The target is a bacterial antitoxin VbhA domain-containing protein.

Target sequence: MTIEEALKLVRKAVKHSHLDNQPHIDLSVCTADKRIITQEALTFLQAEVVKGNMTEDELKEKLGLA

Starting binder sequence: MMEKLISVVKDLAAKYKDDIDPEFSKRVLEIFEEKLSEASDYAAALDDINLSPIREYQEKNGYGLEPFGSGSSVLRFFIELYRRAKRIIEAQ

The predicted pose of the binder on its target:
């Protein structure tokens, strides 16, 4: 799995709160198969941040959470 | 080498004790000891560290897959652990 593939998967789960328009990850609307794949993609991205291939702020920006 | 790496985990557990469950820190230490005790190349072993403890901690505390926010101390714990461990390994 590549960083770009993982970003595409996680972006599909990004929603905006009706109360304050803040973006967040919401897996409650995903099918079971999509939820599992999205969880794996997010874990992959967290590992890239831990290894220093991406900063936490860069990941937030790339996911639209900043 | 192993003693220095264990000391890093203990230091970080103390630093984050108000934000991170001691059971989590113990789990991380166990994984580090297991992974590195078998290694002939510590740098390669560090890159292969299993990050399932982050997911387990997030699920246990009701965060789901939220990588940021109030649960972000767990991710920052691992970032700092990886950075310090890699410096120790490379200094050898």
């Amino acid at each position: 799995m590549t960083i770009e593939e993982a970003l595409k998967l996680v972006r599909k789960a990004v929603k905006h709160s009706h109360l304050d328009n803040q973006p967040h990850i919401d897996l409650s609307v995903c099918t079971a198969d999509k939820r599992i794949i999205t969880q794996e993609a997010l874990t992959f991205l967290q590992a890239e941040v831990v290894k220093g291939n991406m900063t936490e702020d860069e990941l937030k920006e790339k996911l639209g959470l900043a | 080498m192993m003693e220095k790496l264990i000391s890093v985990v203990k230091d970080l557990a103390a630093k984050y004790k108000d934000d991170i469950d001691p059971e989590f820190s113990k789990r991380v230490l166990e994984i580090f000891e297991e992974k590195l005790s078998e290694a002939s190349d510590y740098a390669a072993a560090l890159d292969d560290i299993n990050l399932s403890p982050i997911r387990e901690y997030q699920e246990k505390n009701g965060y789901g897959l939220e990588p940021f926010g109030s649960g972000s101390s767990v991710l920052r714990f691992f970032i700092e652990l990886y950075r310090r461990a890699k410096r120790i390994i490379e200094a050898q």

All structures and binding effects here are model predictions, so experiments might show something different.

The first variant changes binder tyrosine 63 to tryptophan, and predicted binding stays about the same. This loop position gains a larger aromatic ring, but the binder cannot be placed reliably on the target before or after the change. The starting design remains the incumbent, the best design so far and the parent of the next variant.

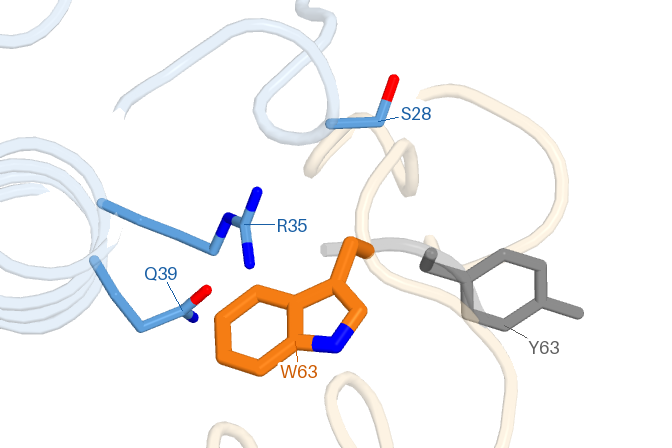
Tyrosine 63 to tryptophan near target Ser28, Arg35 and Gln39, with the old binder laid onto the new pose, the old side chain gray, the new one orange and target residues blue. In every panel, a dashed line is a polar contact in that particular model; the description keeps to bonds found in a majority of the models.

Changing glutamine 58 to phenylalanine, in the binder's third helix, leaves the predicted stability of the complex much as it is. A polar amide becomes a hydrophobic ring, but the binding position is still uncertain, so no contacts can be assigned. The change is set aside.

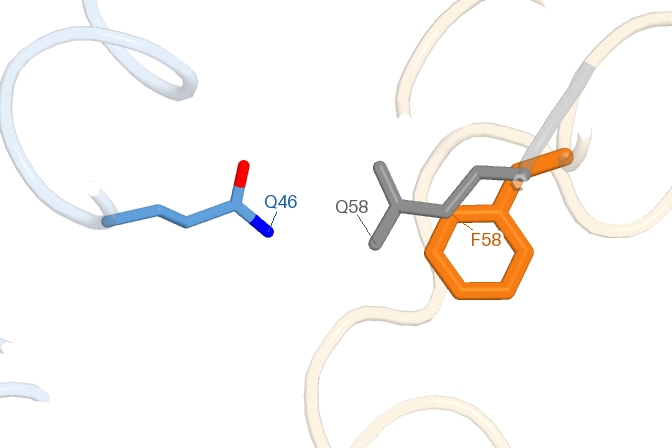
Glutamine 58 to phenylalanine, with target Gln46.

The next variant combines leucine 51 to methionine and isoleucine 54 to valine in the third helix with tyrosine 82 to leucine in the fourth. It is predicted to weaken binding and is dropped. Two side chains shrink and one becomes more flexible, which might reduce packing, but there are no dependable contacts to confirm this and no single change can be blamed.

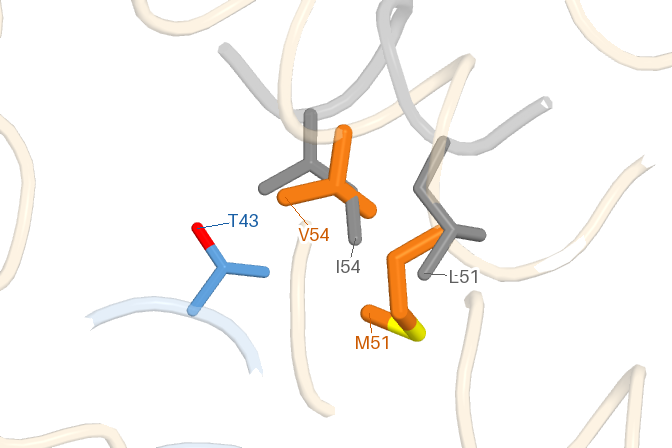
Leucine 51 to methionine and isoleucine 54 to valine, overlaid in the new pose near target Thr43.

Phenylalanine 68 to leucine, in a binder loop, makes little difference to predicted binding. The side chain stays hydrophobic while losing its flat ring, and the binder still lacks a well-defined position. The incumbent stands.

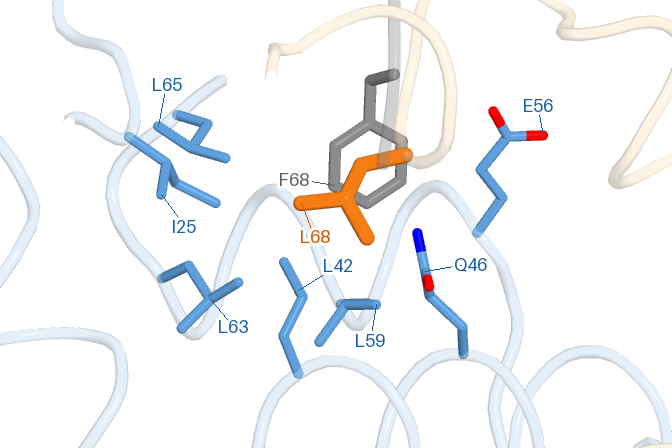
Phenylalanine 68 to leucine, with target residues including Leu42, Gln46 and Leu59.

With tyrosine 82 changed to phenylalanine, the complex is predicted to be about as stable as before. The ring, now without its hydroxyl, rests against target Val50 and Lys51. The starting design offers no reliable contacts for comparison, and it remains the incumbent.

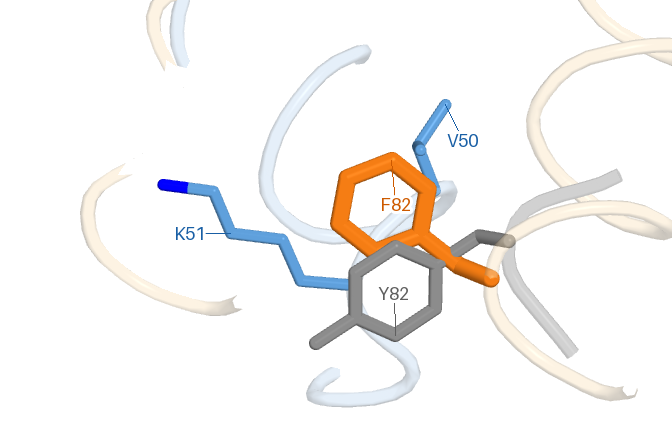
Tyrosine 82 to phenylalanine, with target Val50 and Lys51.

Changing glutamine 58 to histidine has no clear effect on predicted binding. A small polar ring, like phenylalanine before it, leaves the binder's placement unresolved. The change is not kept.

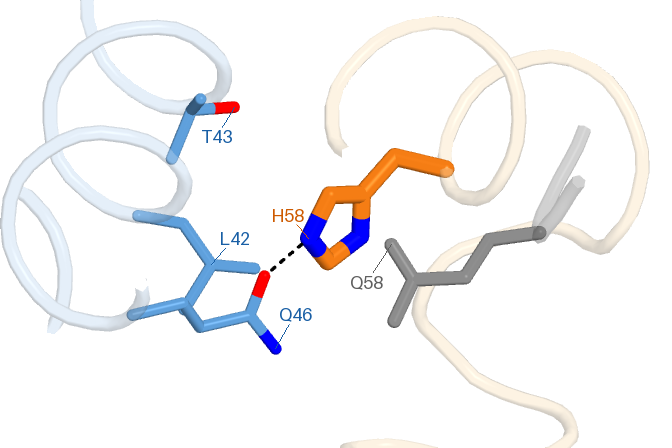
Glutamine 58 to histidine, with target Leu42, Thr43 and Gln46.

Tyrosine 63 to tryptophan, phenylalanine 68 to leucine and phenylalanine 78 to leucine come together in one variant, which is predicted to strengthen binding greatly. The binder now takes a defined position. From its loop, Trp63 lies against target Leu27, Gln39 and Leu42, and Leu68 meets target Gln46. In its fourth helix, Leu78 contacts target Val50.

The broad tryptophan ring plausibly suits the target's leucines, as an aliphatic side chain suits its valine. However, the first two changes are each neutral alone and the third is untested alone, so the credit belongs to the set. All three are carried into the new incumbent.

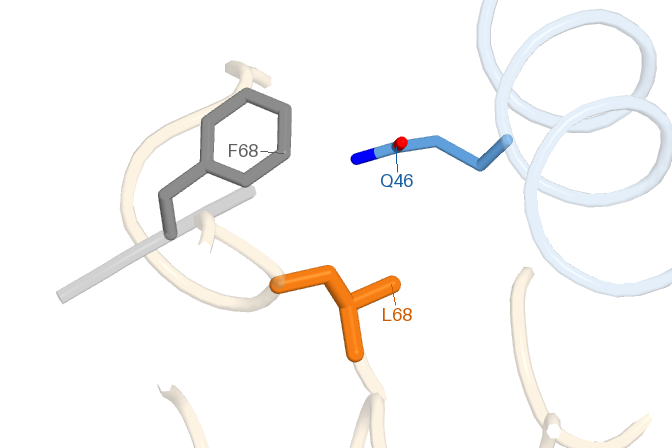
Phenylalanine 68 to leucine, overlaid in the new pose beside target Gln46.

Glycine 64 to asparagine, next to the binder's new tryptophan, is predicted to destabilize the complex severely. Gly64 only grazes target Ile25, Leu42 and Gln46, and Asn64 keeps just the brush with Ile25 as the binder shifts. Binder Ile54 leaves target Thr43, and binder Leu65 leaves target Leu59 and Lys60. New contacts do not appear to compensate: binder Asn50 reaches target Val50, binder Leu68 reaches target Leu59, and binder Gln58 hydrogen-bonds to target Gln46. In this design, the loop may rely on glycine's small size or flexibility to stay seated. The change is discarded.

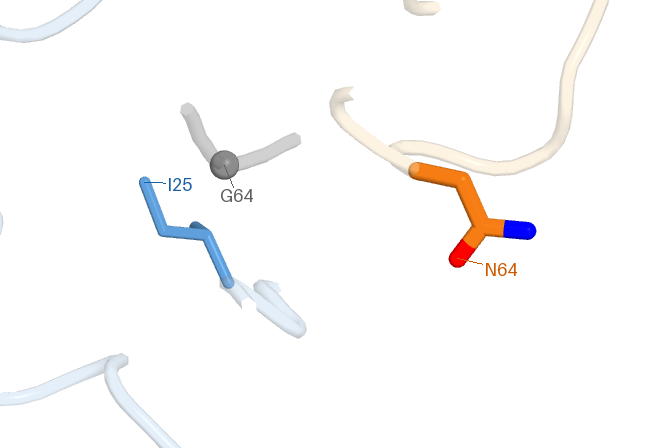
Glycine 64 to asparagine, overlaid in the new pose near target Ile25.

Another variant changes leucine 68 to histidine and serine 70 to glutamine in the loop, along with leucine 75 to histidine in the fourth helix. Binding is predicted to weaken sharply. In the incumbent, these positions contact target Gln46, Glu56 and Val49, respectively, whereas the variant can no longer be placed with confidence. Replacing two leucines with polar rings probably costs hydrophobic packing, though the longer side chain at 70 may also contribute. None is kept.

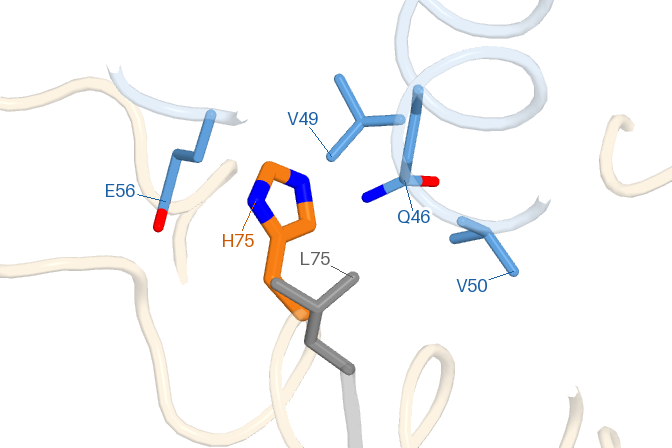
Leucine 75 to histidine, with target Gln46, Val49, Val50 and Glu56.

Glutamine 58 to phenylalanine, made on the current incumbent, is predicted to stabilize the complex. Binder Gln58 hydrogen-bonds to target Thr43, while Phe58 gives up that bond and spreads across target Leu42, Thr43 and Gln46. Elsewhere, binder Asn50 gains contact with target Val50, binder Leu65 with target Leu63, and binder Ser70 forms a hydrogen bond to target Asp57.

Covering a leucine and the carbon atoms of its polar neighbours seems to be worth more than the lost bond. The same change is neutral in the starting design, which suggests that the ring helps only once the binder is seated. This variant becomes the incumbent.

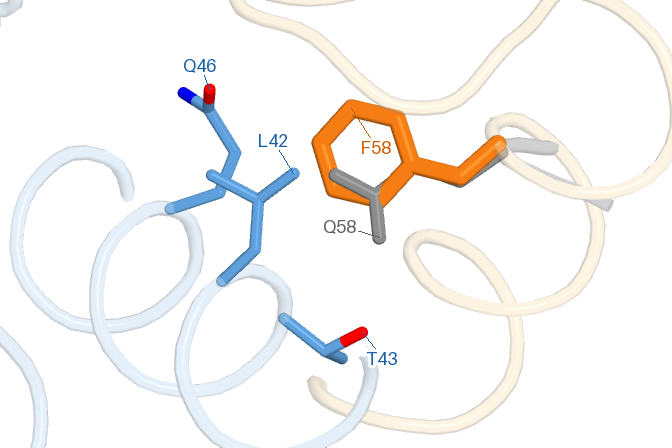
Glutamine 58 to phenylalanine, with target Leu42, Thr43 and Gln46.

Changing proline 53 to isoleucine, in the third helix, is predicted to strengthen binding by a large margin. Neither residue makes lasting contact with the target, so the effect is probably indirect. Proline lacks the backbone amide hydrogen that a helix uses for hydrogen bonding, and replacing it may let this helix present its binding face better. Consistent with that, binder Asn50 now touches target Ala47, and binder Leu75 also gains target Glu56. Ile53 is carried forward.

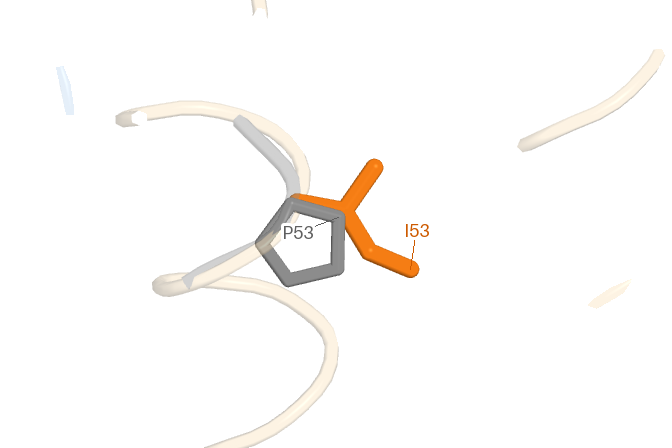
Proline 53 to isoleucine, with no target residue near enough to be drawn.

Asparagine 50 to valine, in the same helix, leaves predicted binding essentially level. Binder Asn50 sits against target Ala47 and Val50 and hydrogen-bonds to the backbone of that alanine. Valine retains the packing but loses the bond, while a salt bridge appears between binder Asp47 and target Lys51. The loss and gain may offset each other, and the incumbent keeps Asn50.

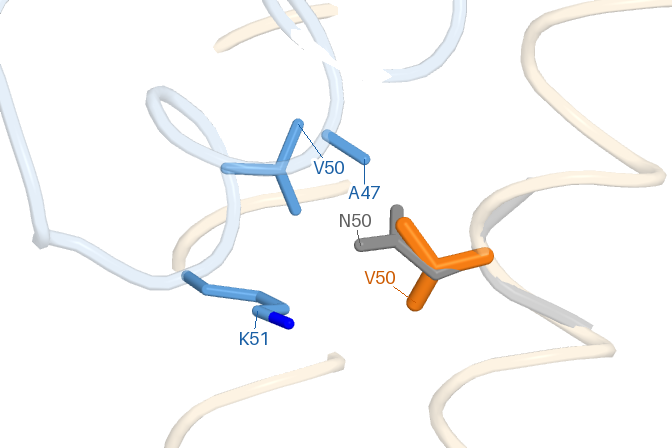
Binder asparagine 50 to valine, with target Ala47, Val50 and Lys51.

When glycine 64 is changed to asparagine on this incumbent, the predicted stability of the complex hardly moves. Both residues lightly brush target Ile25 and Leu42, although binder Leu65 loses target Leu63. Given the earlier severe penalty, Phe58 and Ile53 may now hold the binder firmly enough to tolerate a side chain here. Gly64 stays.

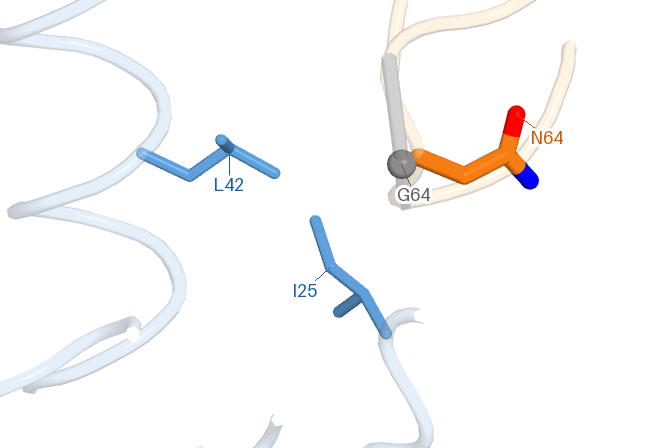
Glycine 64 to asparagine, with target Ile25 and Leu42.

Isoleucine 54 to valine is predicted to be roughly neutral for binding. The shorter side chain keeps target Thr43 and Gln46 but no longer reaches Ala47, and binder Leu65 loses target Leu63. A salt bridge from binder Asp47 to target Lys51 may make up for the thinner packing. The incumbent is unchanged.

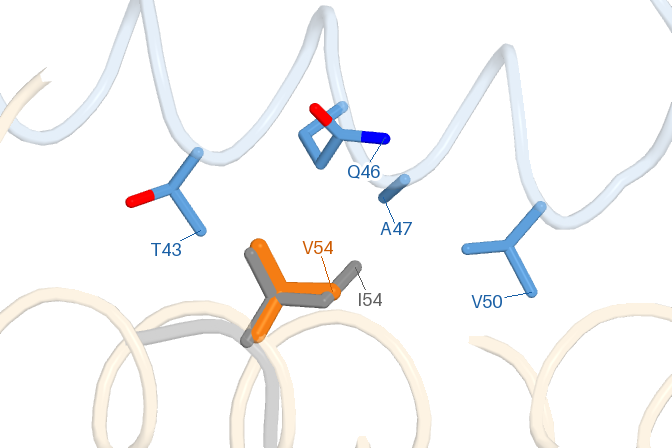
Isoleucine 54 to valine, with target Thr43, Gln46, Ala47 and Val50.

In the fourth helix, isoleucine 79 to lysine yields a complex of similar predicted stability. Ile79 contacts target Val50, and Lys79 contacts both Val49 and Val50, presumably through its long hydrocarbon stem. Binder Asp47 again pairs with target Lys51, but binder Leu75 loses target Glu56 and binder Tyr82 loses target Val50. With no net advantage, the change is left out.

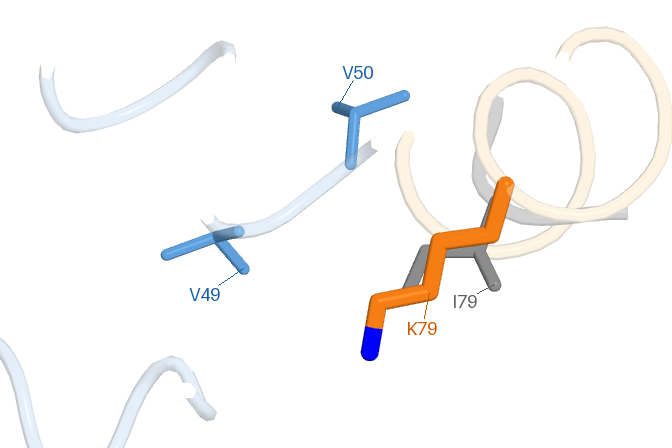
Isoleucine 79 to lysine, with target Val49 and Val50.

Arginine 55 to lysine, in the third helix, is predicted to leave binding about where it is. Arg55 forms a salt bridge with target Glu40, whereas Lys55 keeps the charge but only skims target Thr43. The bridge may contribute little, as is common for charge pairs exposed to water. Arg55 is retained.

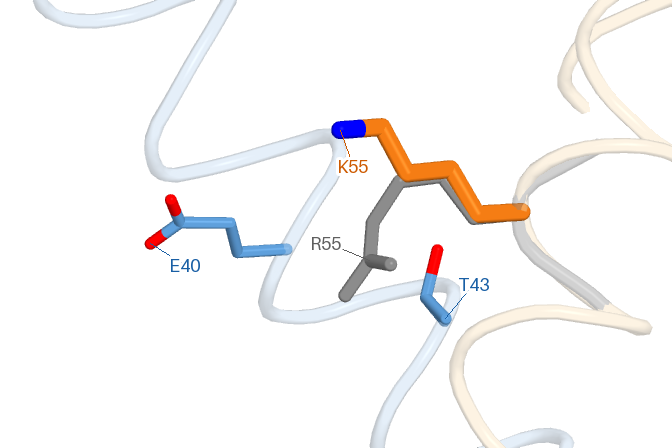
Arginine 55 to lysine, with target Glu40 and Thr43.

Changing phenylalanine 58 to leucine produces no appreciable shift in predicted binding. Leucine keeps the ring's contact with target Leu42 and gives up Thr43 and Gln46. This suggests that hydrophobic contact with Leu42 matters more than aromatic character or breadth. The incumbent keeps Phe58.

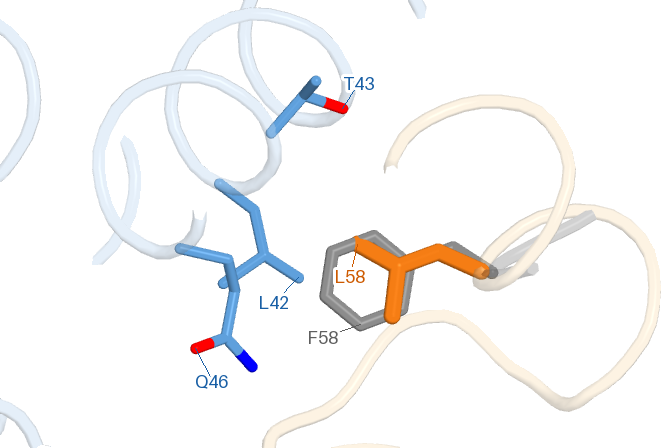
Phenylalanine 58 to leucine, with target Leu42, Thr43 and Gln46.

The best design overall carries proline 53 to isoleucine, glutamine 58 to phenylalanine, tyrosine 63 to tryptophan, phenylalanine 68 to leucine and phenylalanine 78 to leucine. Together these are predicted to strengthen binding greatly over the start, with a confidently modelled interface.

Final binder sequence: MMEKLISVVKDLAAKYKDDIDPEFSKRVLEIFEEKLSEASDYAAALDDINLSIIREYFEKNGWGLEPLGSGSSVLRFLIELYRRAKRIIEAQ

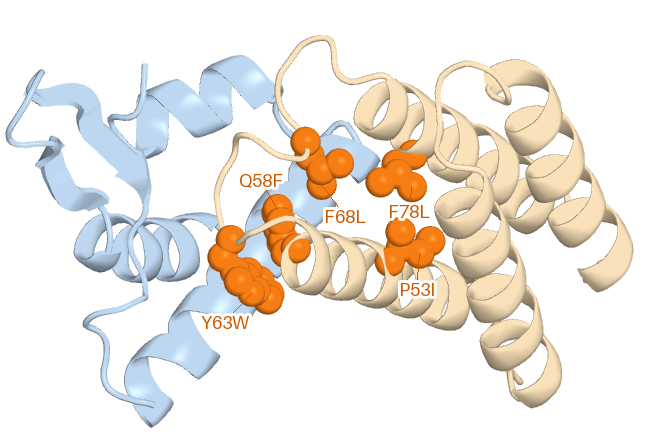
The whole final complex, with the target pale blue, the binder pale orange and side chains that differ from the start as orange spheres.

For this target, the predictions favor mostly hydrophobic coverage of the helical surface from Gln39 to Lys51. On the binder's third helix, Leu51, Ile54 and Phe58 together cover target Leu42, Thr43, Gln46 and Ala47, with valine tolerated at 54 and leucine at 58. On the fourth, Leu78, Ile79 and Tyr82 gather around target Val50, and lysine can also serve at 79.

In the binder's loop, the favored combination has a large aromatic at 63 against target Leu27 and Gln39, and a leucine at 68 against target Gln46. Binder Leu65 lies among target Leu59, Lys60, Leu63 and Leu65, while binder Ser70 hydrogen-bonds to target Asp57 and nearby binder Leu75 meets target Glu56. The polar bonds from binder Asn50 and Arg55 each appear replaceable.

The predictions argue against proline at binder position 53, against histidines at 68 and 75 combined with glutamine at 70, and, in the starting design, against Met51, Val54 and Leu82 together. Glycine is the safer choice at 64, where asparagine is either very costly or neutral, depending on the rest of the binder.